# A nanobody against a charged helical face of a ferritin-like protein

How do you grip a surface made mostly of long, flexible, charged side chains? Arginine and glutamate offer salt bridges, but water competes for every one, and burying a charge without a partner is costly. Their carbon stems also offer nonpolar surface. We meet this problem on the helices of a ferritin-like domain-containing protein from Gemmatimonadota.

The target: MTEMKELLKHELGDLLYAERRFLTATRKMSREVEDEMVKDRLERHVKETEGQIERLERAFSAIGEKAKGEKCEAAIGLRDEHDSFKSEENPSKPILEAFDLGSGLRMEHYEIAGYRSAIAIAKVLGEEECVTILRESLAEEEDMANFLEKNAHKVLKRVMQKIEG

The starting nanobody: QVQLVESGGGLVQAGGSLRLSCAASGIDLIDTDMAWYRQDPGKQRALVARITLISKLDYDDSVKGRFTISRDNAKNTVHLQMNSLKPEDTAVYYCNAYDFWYDREYWGQGTQVTVSS

Backbone model:
């Protein structure tokens, strides 16, 4: 690979692959989390992620390419960490909830970095419509990450109370 | 274990209607692309209708306006409403799911649709 446009196409494909898996991950987390505020935000984020998948398809069209997922090993790794934790550690429901907060933060920051990288490449290429589309998704991911970080202490304290009685 | 089970096929007169159903177990269909394919005698399977992970609809041109794919998340089923049936709609219809979490494709066993003139 020797062309920057092919790199942009590859990065959009990685994001598309990841988003399709993270949509499922977010739904699973919303079912595993018991804190109602976090659950409600995760359910809203499911809708945001559906929109992000659609926006990625539009981003491909904006650069004159057919949408195609590129296998994302990071998304697979995050899936495998979640499944392995559940099967190997047999966590209680409160502990699984605490684990999911951390897993969710990792997923959001992976996507933030991915969107920022793709935007930077698209800017250099002069793909302004692609940049505009991706910025909308980046803002949603940044808001979700901020929500999780801002609320982590409060939720983890509730988890501790469930454990201690 | 994932299973897709089709029902609703059969014999119908031209101009009639059928409703195909596909019930899933072992997988949540909301997290998948769902599709109906058809197979004519001696031919390969062809896409009839798809409802994607983000609920986008895609239809083969020959069935647009006559067939409707829908998903019932509460019942974990996908349906194909087939109206204004023609003899050329005669085929075996297959339910198909693609699970993005495990990167796996699943097929039902198929249900025969026969449209008589």
């Amino acid at each position: 690979m020797t062309e920057m446009k092919e790199l942009l196409k590859h990065e959009l494909g990685d994001l598309l692959y990841a988003e399709r898996r993270f949509l499922t991950a977010t739904r699973k987390m919303s079912r595993e989390v018991e804190d109602e505020m976090v659950k409600d935000r995760l359910e809203r984020h499911v809708k945001e992620t559906e929109g992000q998948i659609e926006r990625l398809e539009r981003a491909f069209s904006a650069i004159g390419e057919k949408a195609k997922g590129e296998k994302c090993e990071a998304a697979i790794g995050l899936r495998d960490e979640h499944d392995s934790f559940k099967s190997e550690e047999n966590p209680s429901k409160p502990i699984l909830e605490a684990f999911d907060l951390g897993s969710g933060l990792r997923m959001e920051h992976y996507e933030i970095a991915g969107y920022r990288s793709a935007i930077a490449i698209a800017k250099v290429l002069g793909e302004e419509e692609c940049v505009t589309i991706l910025r909308e998704s980046l803002a949603e991911e940044e808001d979700m990450a901020n929500f999780l970080e801002k609320n982590a202490h409060k939720v983890l304290k509730r988890v501790m109370q469930k454990i201690e009685g | 274990q994932v299973q897709l089970v089709e029902s609703g096929g059969g014999l119908v007169q031209a101009g009639g209607s059928l409703r195909l159903s596909c019930a899933a177990s072992g997988i949540d269909l909301i997290d998948t692309d769902m599709a109906w394919y058809r197979q004519d005698p001696g031919k390969q399977r062809a896409l009839v209708a798809r409802i994607t992970l983000i609920s986008k609809l895609d239809y083969d041109d020959s069935v647009k306006g006559r067939f409707t794919i829908s998903r019932d998340n509460a019942k974990n089923t996908v349906h194909l409403q087939m109206n204004s049936l023609k003899p050329e709609d005669t085929a075996v219809y297959y339910c198909n799911a693609y699970d993005f979490w495990y990167d796996r494709e699943y097929w039902g066993q198929g249900t025969q649709v026969t449209v008589s003139s």

All the structures and outcomes here are computed, and none has been measured. Numbering runs sequentially along each chain, without an antibody scheme. Every replacement is in the binder, and we compare each variant with the reference, the best design so far.

## CDR3 and the target's R21

We begin with F100E and W101V. The binder's F100 lies against target R20 and R21, while W101 covers T24, A25, K28 and R79. This variant comes out behind in the prediction. E100 makes salt bridges with both its arginines, but V101 keeps only T24 and R79, and binder D103 loses its hydrogen bond to target Y17. Perhaps the new bridges do not repay the cost of stripping water from a glutamate.

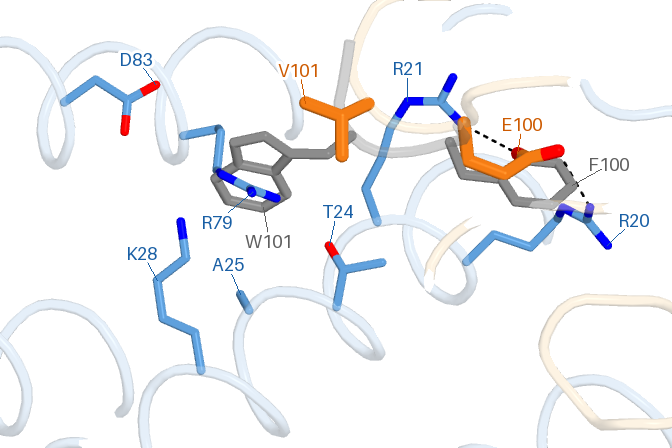
F100E and W101V near target R20, R21, T24 and R79, with old side chains gray, new ones orange and target residues blue. Here and below, any dashes link polar atoms that lie close in one sampled model; the discussion ignores those that don't recur across predictions.

Next come Y102I and D103Y. Y102 only grazes target R79 and D83, whereas D103 hydrogen-bonds to Y17 and forms a salt bridge with R21. The calculation strongly disfavors the pair, and no reliable binding arrangement emerges. Tyrosine cannot supply the charge that R21 was pairing with, a plausible cause.

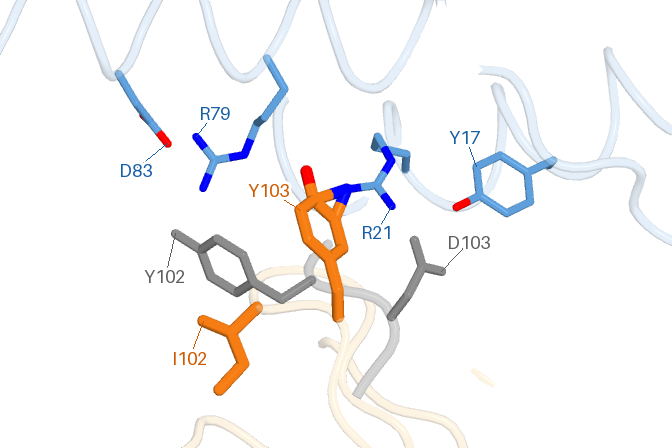
Y102I and D103Y near target Y17, R21, R79 and D83.

Now take F100Q with D103L, changing the ring beside target R20 and R21 and the aspartate that reaches Y17 and R21. We get what is expected to be a much weaker binder, with no trustworthy placement. The missing carboxylate is again a suspect, though glutamine also makes position 100 more polar.

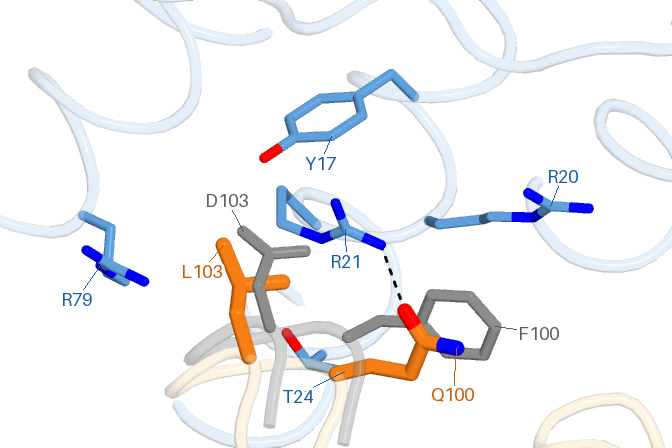
F100Q and D103L near target Y17, R20 and R21.

## Across the three loops

In CDR2, L53 rests against target R20 and L23, and K56 pairs with E57. Making L53E and K56H is predicted to destabilize the complex severely, leaving its geometry uncertain. Glutamate probably suits the nonpolar L23 poorly, and histidine, shorter than lysine and mostly neutral, is an unlikely partner for E57.

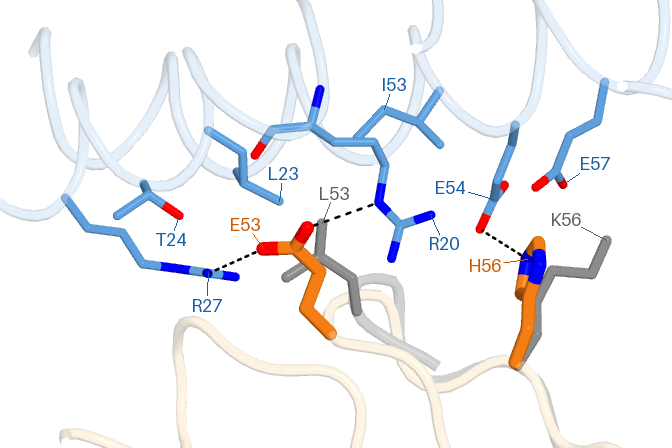
L53E and K56H near target R20, L23 and E57.

Our next variant combines D31E with D103Q. D31, in CDR1, touches target T24 and forms a salt bridge with R27; D103 holds Y17 and R21. The result is computed to be very unfavorable, and the nanobody finds no settled position. Glutamine can still hydrogen-bond, so the lost charge may be the trouble, though the longer acid at 31 could contribute.

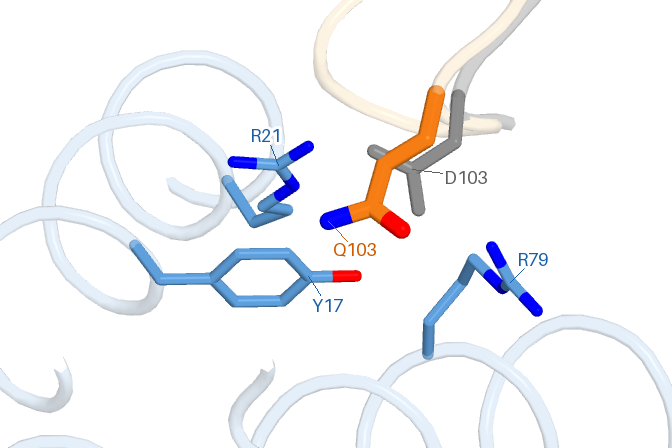
D103Q near target Y17, R21 and R79, with the variant laid onto the reference's pose.

What about D31N with Y102G? These replace the aspartate at target T24 and R27 and the tyrosine that skims R79 and D83. The calculation favors this variant, and it becomes the reference. N31 keeps T24 and meets R27 with a neutral hydrogen bond, while G102 just brushes R79. Binder F100 loses a backbone hydrogen bond to R21, and D103 loses its bond to Y17, so the contacts do not explain the gain. Glycine may let the loop relax.

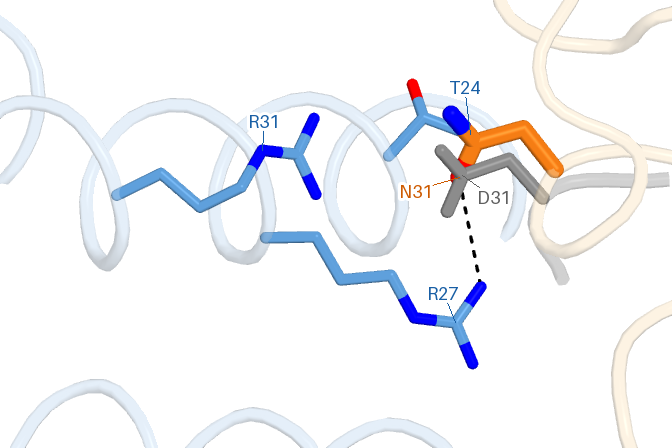
D31N near target T24, R27 and R31.

From there we try L53D and W101L. L53 contacts target R20 and L23; W101 spans T24, A25, K28 and R79. In the prediction this pair falls far behind, with no dependable docking. A short carboxylate beside L23 seems a poor substitute for leucine, although we cannot separate that from the change in CDR3.

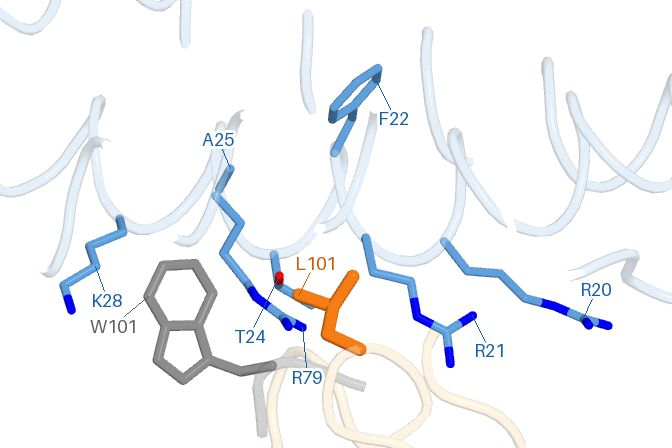
W101L near target T24, A25, K28 and R79, with the variant laid onto the reference's pose.

Then come I30E and W101G. I30 lies along target R27 and hydrogen-bonds to it through the backbone, and W101 still covers its broad patch from T24 to R79. This is expected to be a stronger binder, so we carry both replacements forward. E30 preserves the R27 contacts and adds a salt bridge with target R31, while G101 only skims T24 and R79. The tryptophan is evidently dispensable here. The new bridge, a freer loop, or both may explain the gain.

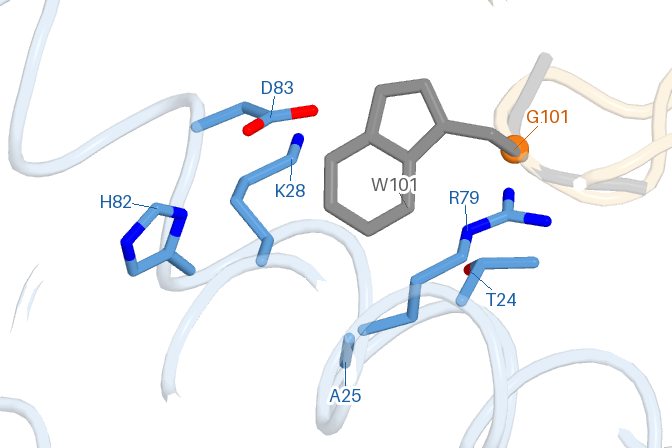
W101G near target T24, A25, K28 and R79.

## CDR2 and the patch around target L23 and I53

Consider L53Y, F100I and D103R. In this reference, L53 touches target R20 and L23, with a backbone hydrogen bond to R27. F100 touches R20 and R21, with a backbone bond to R79, and D103 bridges R21 and R79. The trio is strongly disfavored by the calculation, which cannot place it reliably. An arginine between two target arginines should be repelled, and the other replacements may add steric strain.

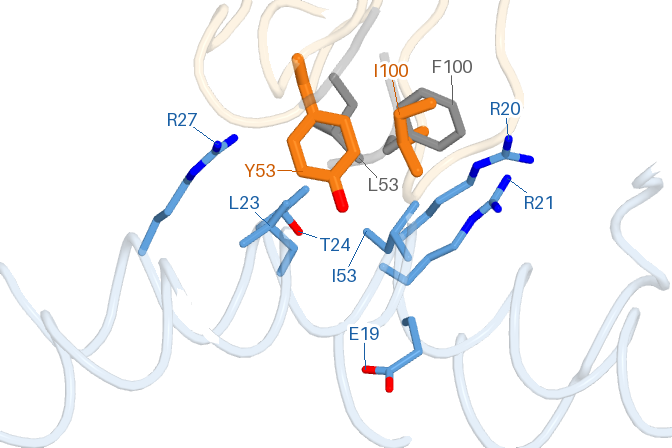
L53Y and F100I near target R20, R21, L23 and R27.

N31S, I54V and D103Q each touch a different loop. N31 meets target T24 and R27, I54 nestles against E50, I53 and E54, and D103 pairs with R21 and R79. Together they are predicted to destabilize the complex greatly, and no clear binding mode remains. We again lack the charge at 103, and the shorter side chains at 31 and 54 may reach their partners less well.

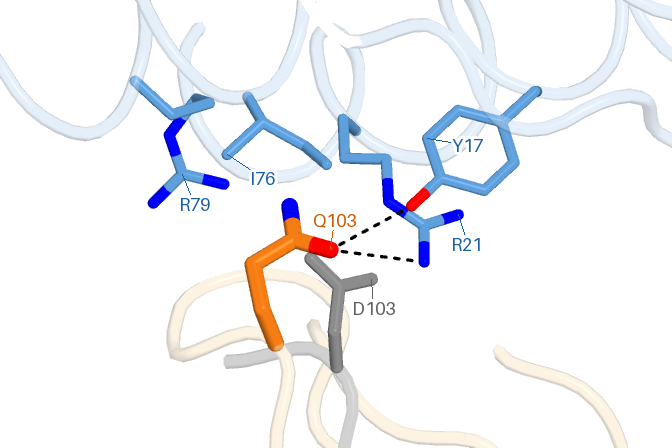
D103Q near target Y17, R21, I76 and R79.

Now we put in aromatic rings with N31Y and L53W, where asparagine meets target T24 and R27 and leucine meets R20 and L23. The outcome is computed to be highly unfavorable, with the nanobody's position unresolved. Rings can stack on arginine, but these sites may lack the room.

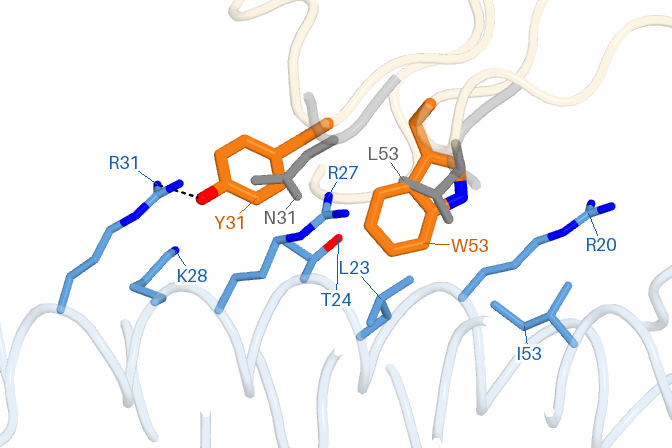
N31Y and L53W near target R20, L23, T24 and R27.

With I54V and F100G, we trim the residue against target E50, I53 and E54 and remove the ring against R20 and R21. A much weaker binder is expected. The nanobody shifts: V54 loses E54, G100 hardly reaches the arginines, and D103 parts from R79. Binder D33 and the backbone of D99 make new polar contacts with R20, but these apparently cannot make up for the lost nonpolar cover.

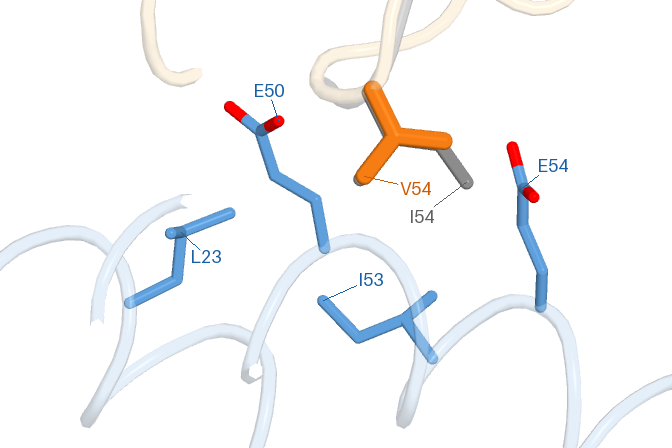
I54V near target L23, E50, I53 and E54.

The next variant carries L53W, I54S and G102P. L53 and I54 cover the target patch that includes L23 and I53, and G102 lightly touches R79. It comes out far behind in the prediction and yields no credible arrangement. Tryptophan may crowd the patch, serine may leave it exposed, and proline may restrict CDR3.

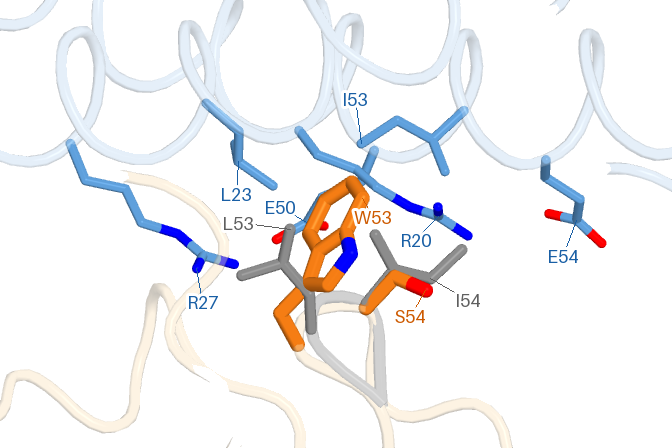
L53W and I54S near target R20, L23, I53 and E54, with the variant laid onto the reference's pose.

Take L53S, K56R and G102N, replacing the leucine at target R20, L23 and R27, the lysine paired with E57, and the glycine near R79. The calculation disfavors them by a wide margin. Yet S53 hydrogen-bonds to R20, R56 bridges both E54 and E57, and N102 still grazes R79. Position 53 has lost L23 and its backbone bond to R27, which may matter more than the added, water-exposed polar contacts.

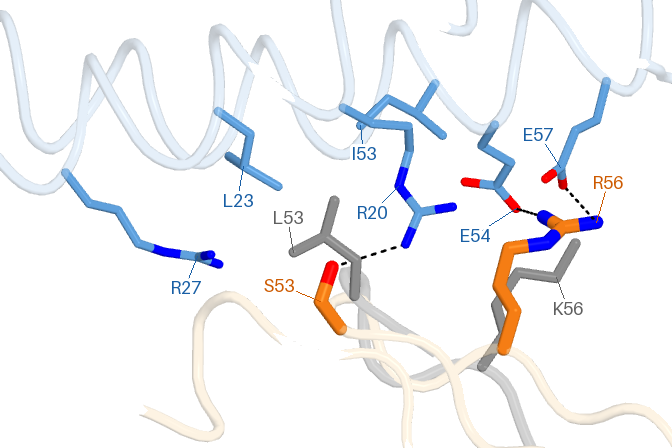
L53S and K56R near target R20, L23, E54 and E57.

We turn to I54Y and F100V, at the positions facing target E50, I53 and E54 on one side and R20, R21 and R79 on the other. This is predicted to be heavily destabilizing. Y54 keeps its neighbors and adds a hydrogen bond to E57, and V100 touches R20, R21 and T24. But the backbone bond from 100 to R79 disappears, as do binder D103's bridge to R79 and L53's contact with R20. The new shapes may be displacing nearby interactions.

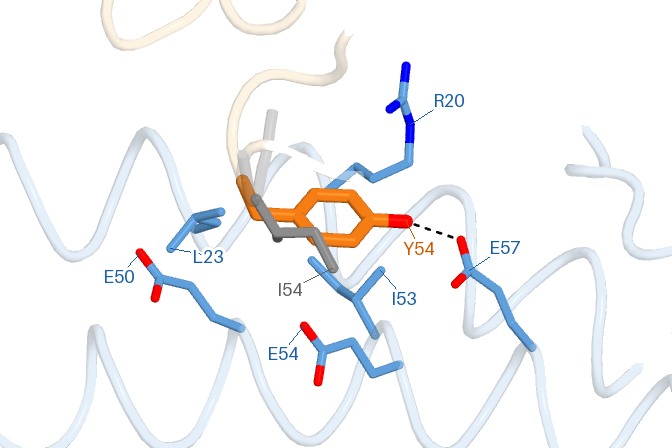
I54Y near target E50, I53, E54 and E57.

L53V and I54G shrink both the residue against target R20 and L23 and its neighbor against E50, I53 and E54. The prediction puts this variant well behind, by a large margin, and leaves its placement in doubt. Probably too little side chain remains to cover the target's nonpolar patch.

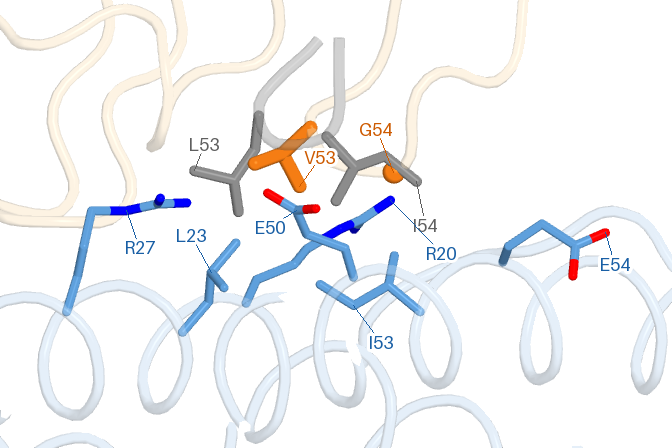
L53V and I54G near target R20, L23, E50 and I53.

## Position 100 and residues away from the surface

Here we make M34T, L57I and F100L. M34 and L57 have no persistent target contact, while F100 lies against R20 and R21 and bonds to R79 through its backbone. The combination is computed to be favorable and becomes the reference. L100 keeps those contacts, and T34 and I57 stay off the target. Binder D33 gains a salt bridge to R20, while I54 loses E54 and binder Y98 loses a hydrogen bond to R21. The D33 bridge also appears in disfavored variants, so it is not a sufficient explanation. Leucine may fit the arginine stems better, or the other replacements may adjust the loops.

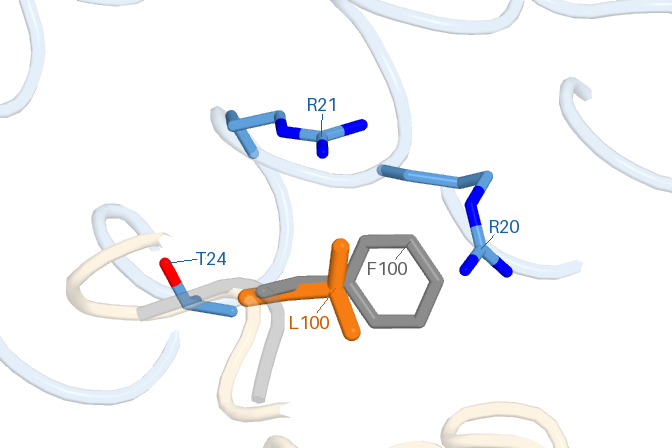
F100L near target R20, R21 and T24.

## What this surface asks for

That variant is our best overall, carrying I30E, D31N, M34T, L57I, F100L, W101G and Y102G. It comes out far ahead of the start in the prediction, and its interface is modelled with confidence.

The final nanobody: QVQLVESGGGLVQAGGSLRLSCAASGIDLENTDTAWYRQDPGKQRALVARITLISKIDYDDSVKGRFTISRDNAKNTVHLQMNSLKPEDTAVYYCNAYDLGGDREYWGQGTQVTVSS

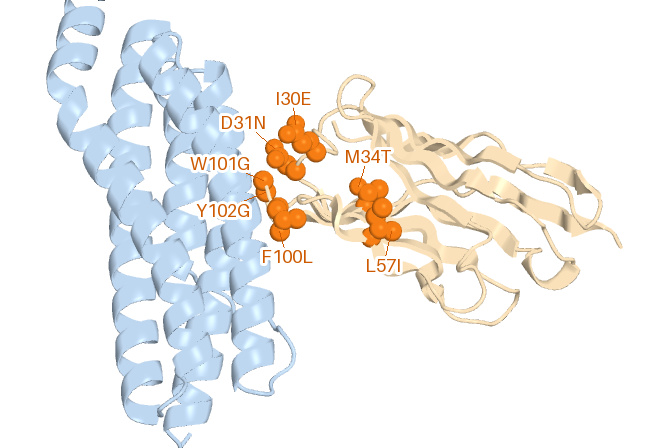
The final complex, with the target pale blue, the binder pale orange and side chains that differ from the start as orange spheres.

Because replacements always come in groups, the lessons for single positions are inferences. The predictions favor medium-sized aliphatic side chains at the center: binder L53 against target R20 and L23, I54 against E50 and I53, and L100 along R20 and R21.

Around these, they favor well-placed polar partners. D103 bridges target R21 and R79, E30 pairs with R31, D33 with R20, and K56 with E57, while neutral N31 hydrogen-bonds to R27. Glycines suit positions 101 and 102, and the backbone at 100 and 101 bonds to R79.

They disfavor every variant that removes the aspartate at 103, and every one that makes 53 or 54 smaller, bulkier or more polar. On this charged face, the predictions argue against giving up a close nonpolar fit for extra salt bridges or hydrogen bonds.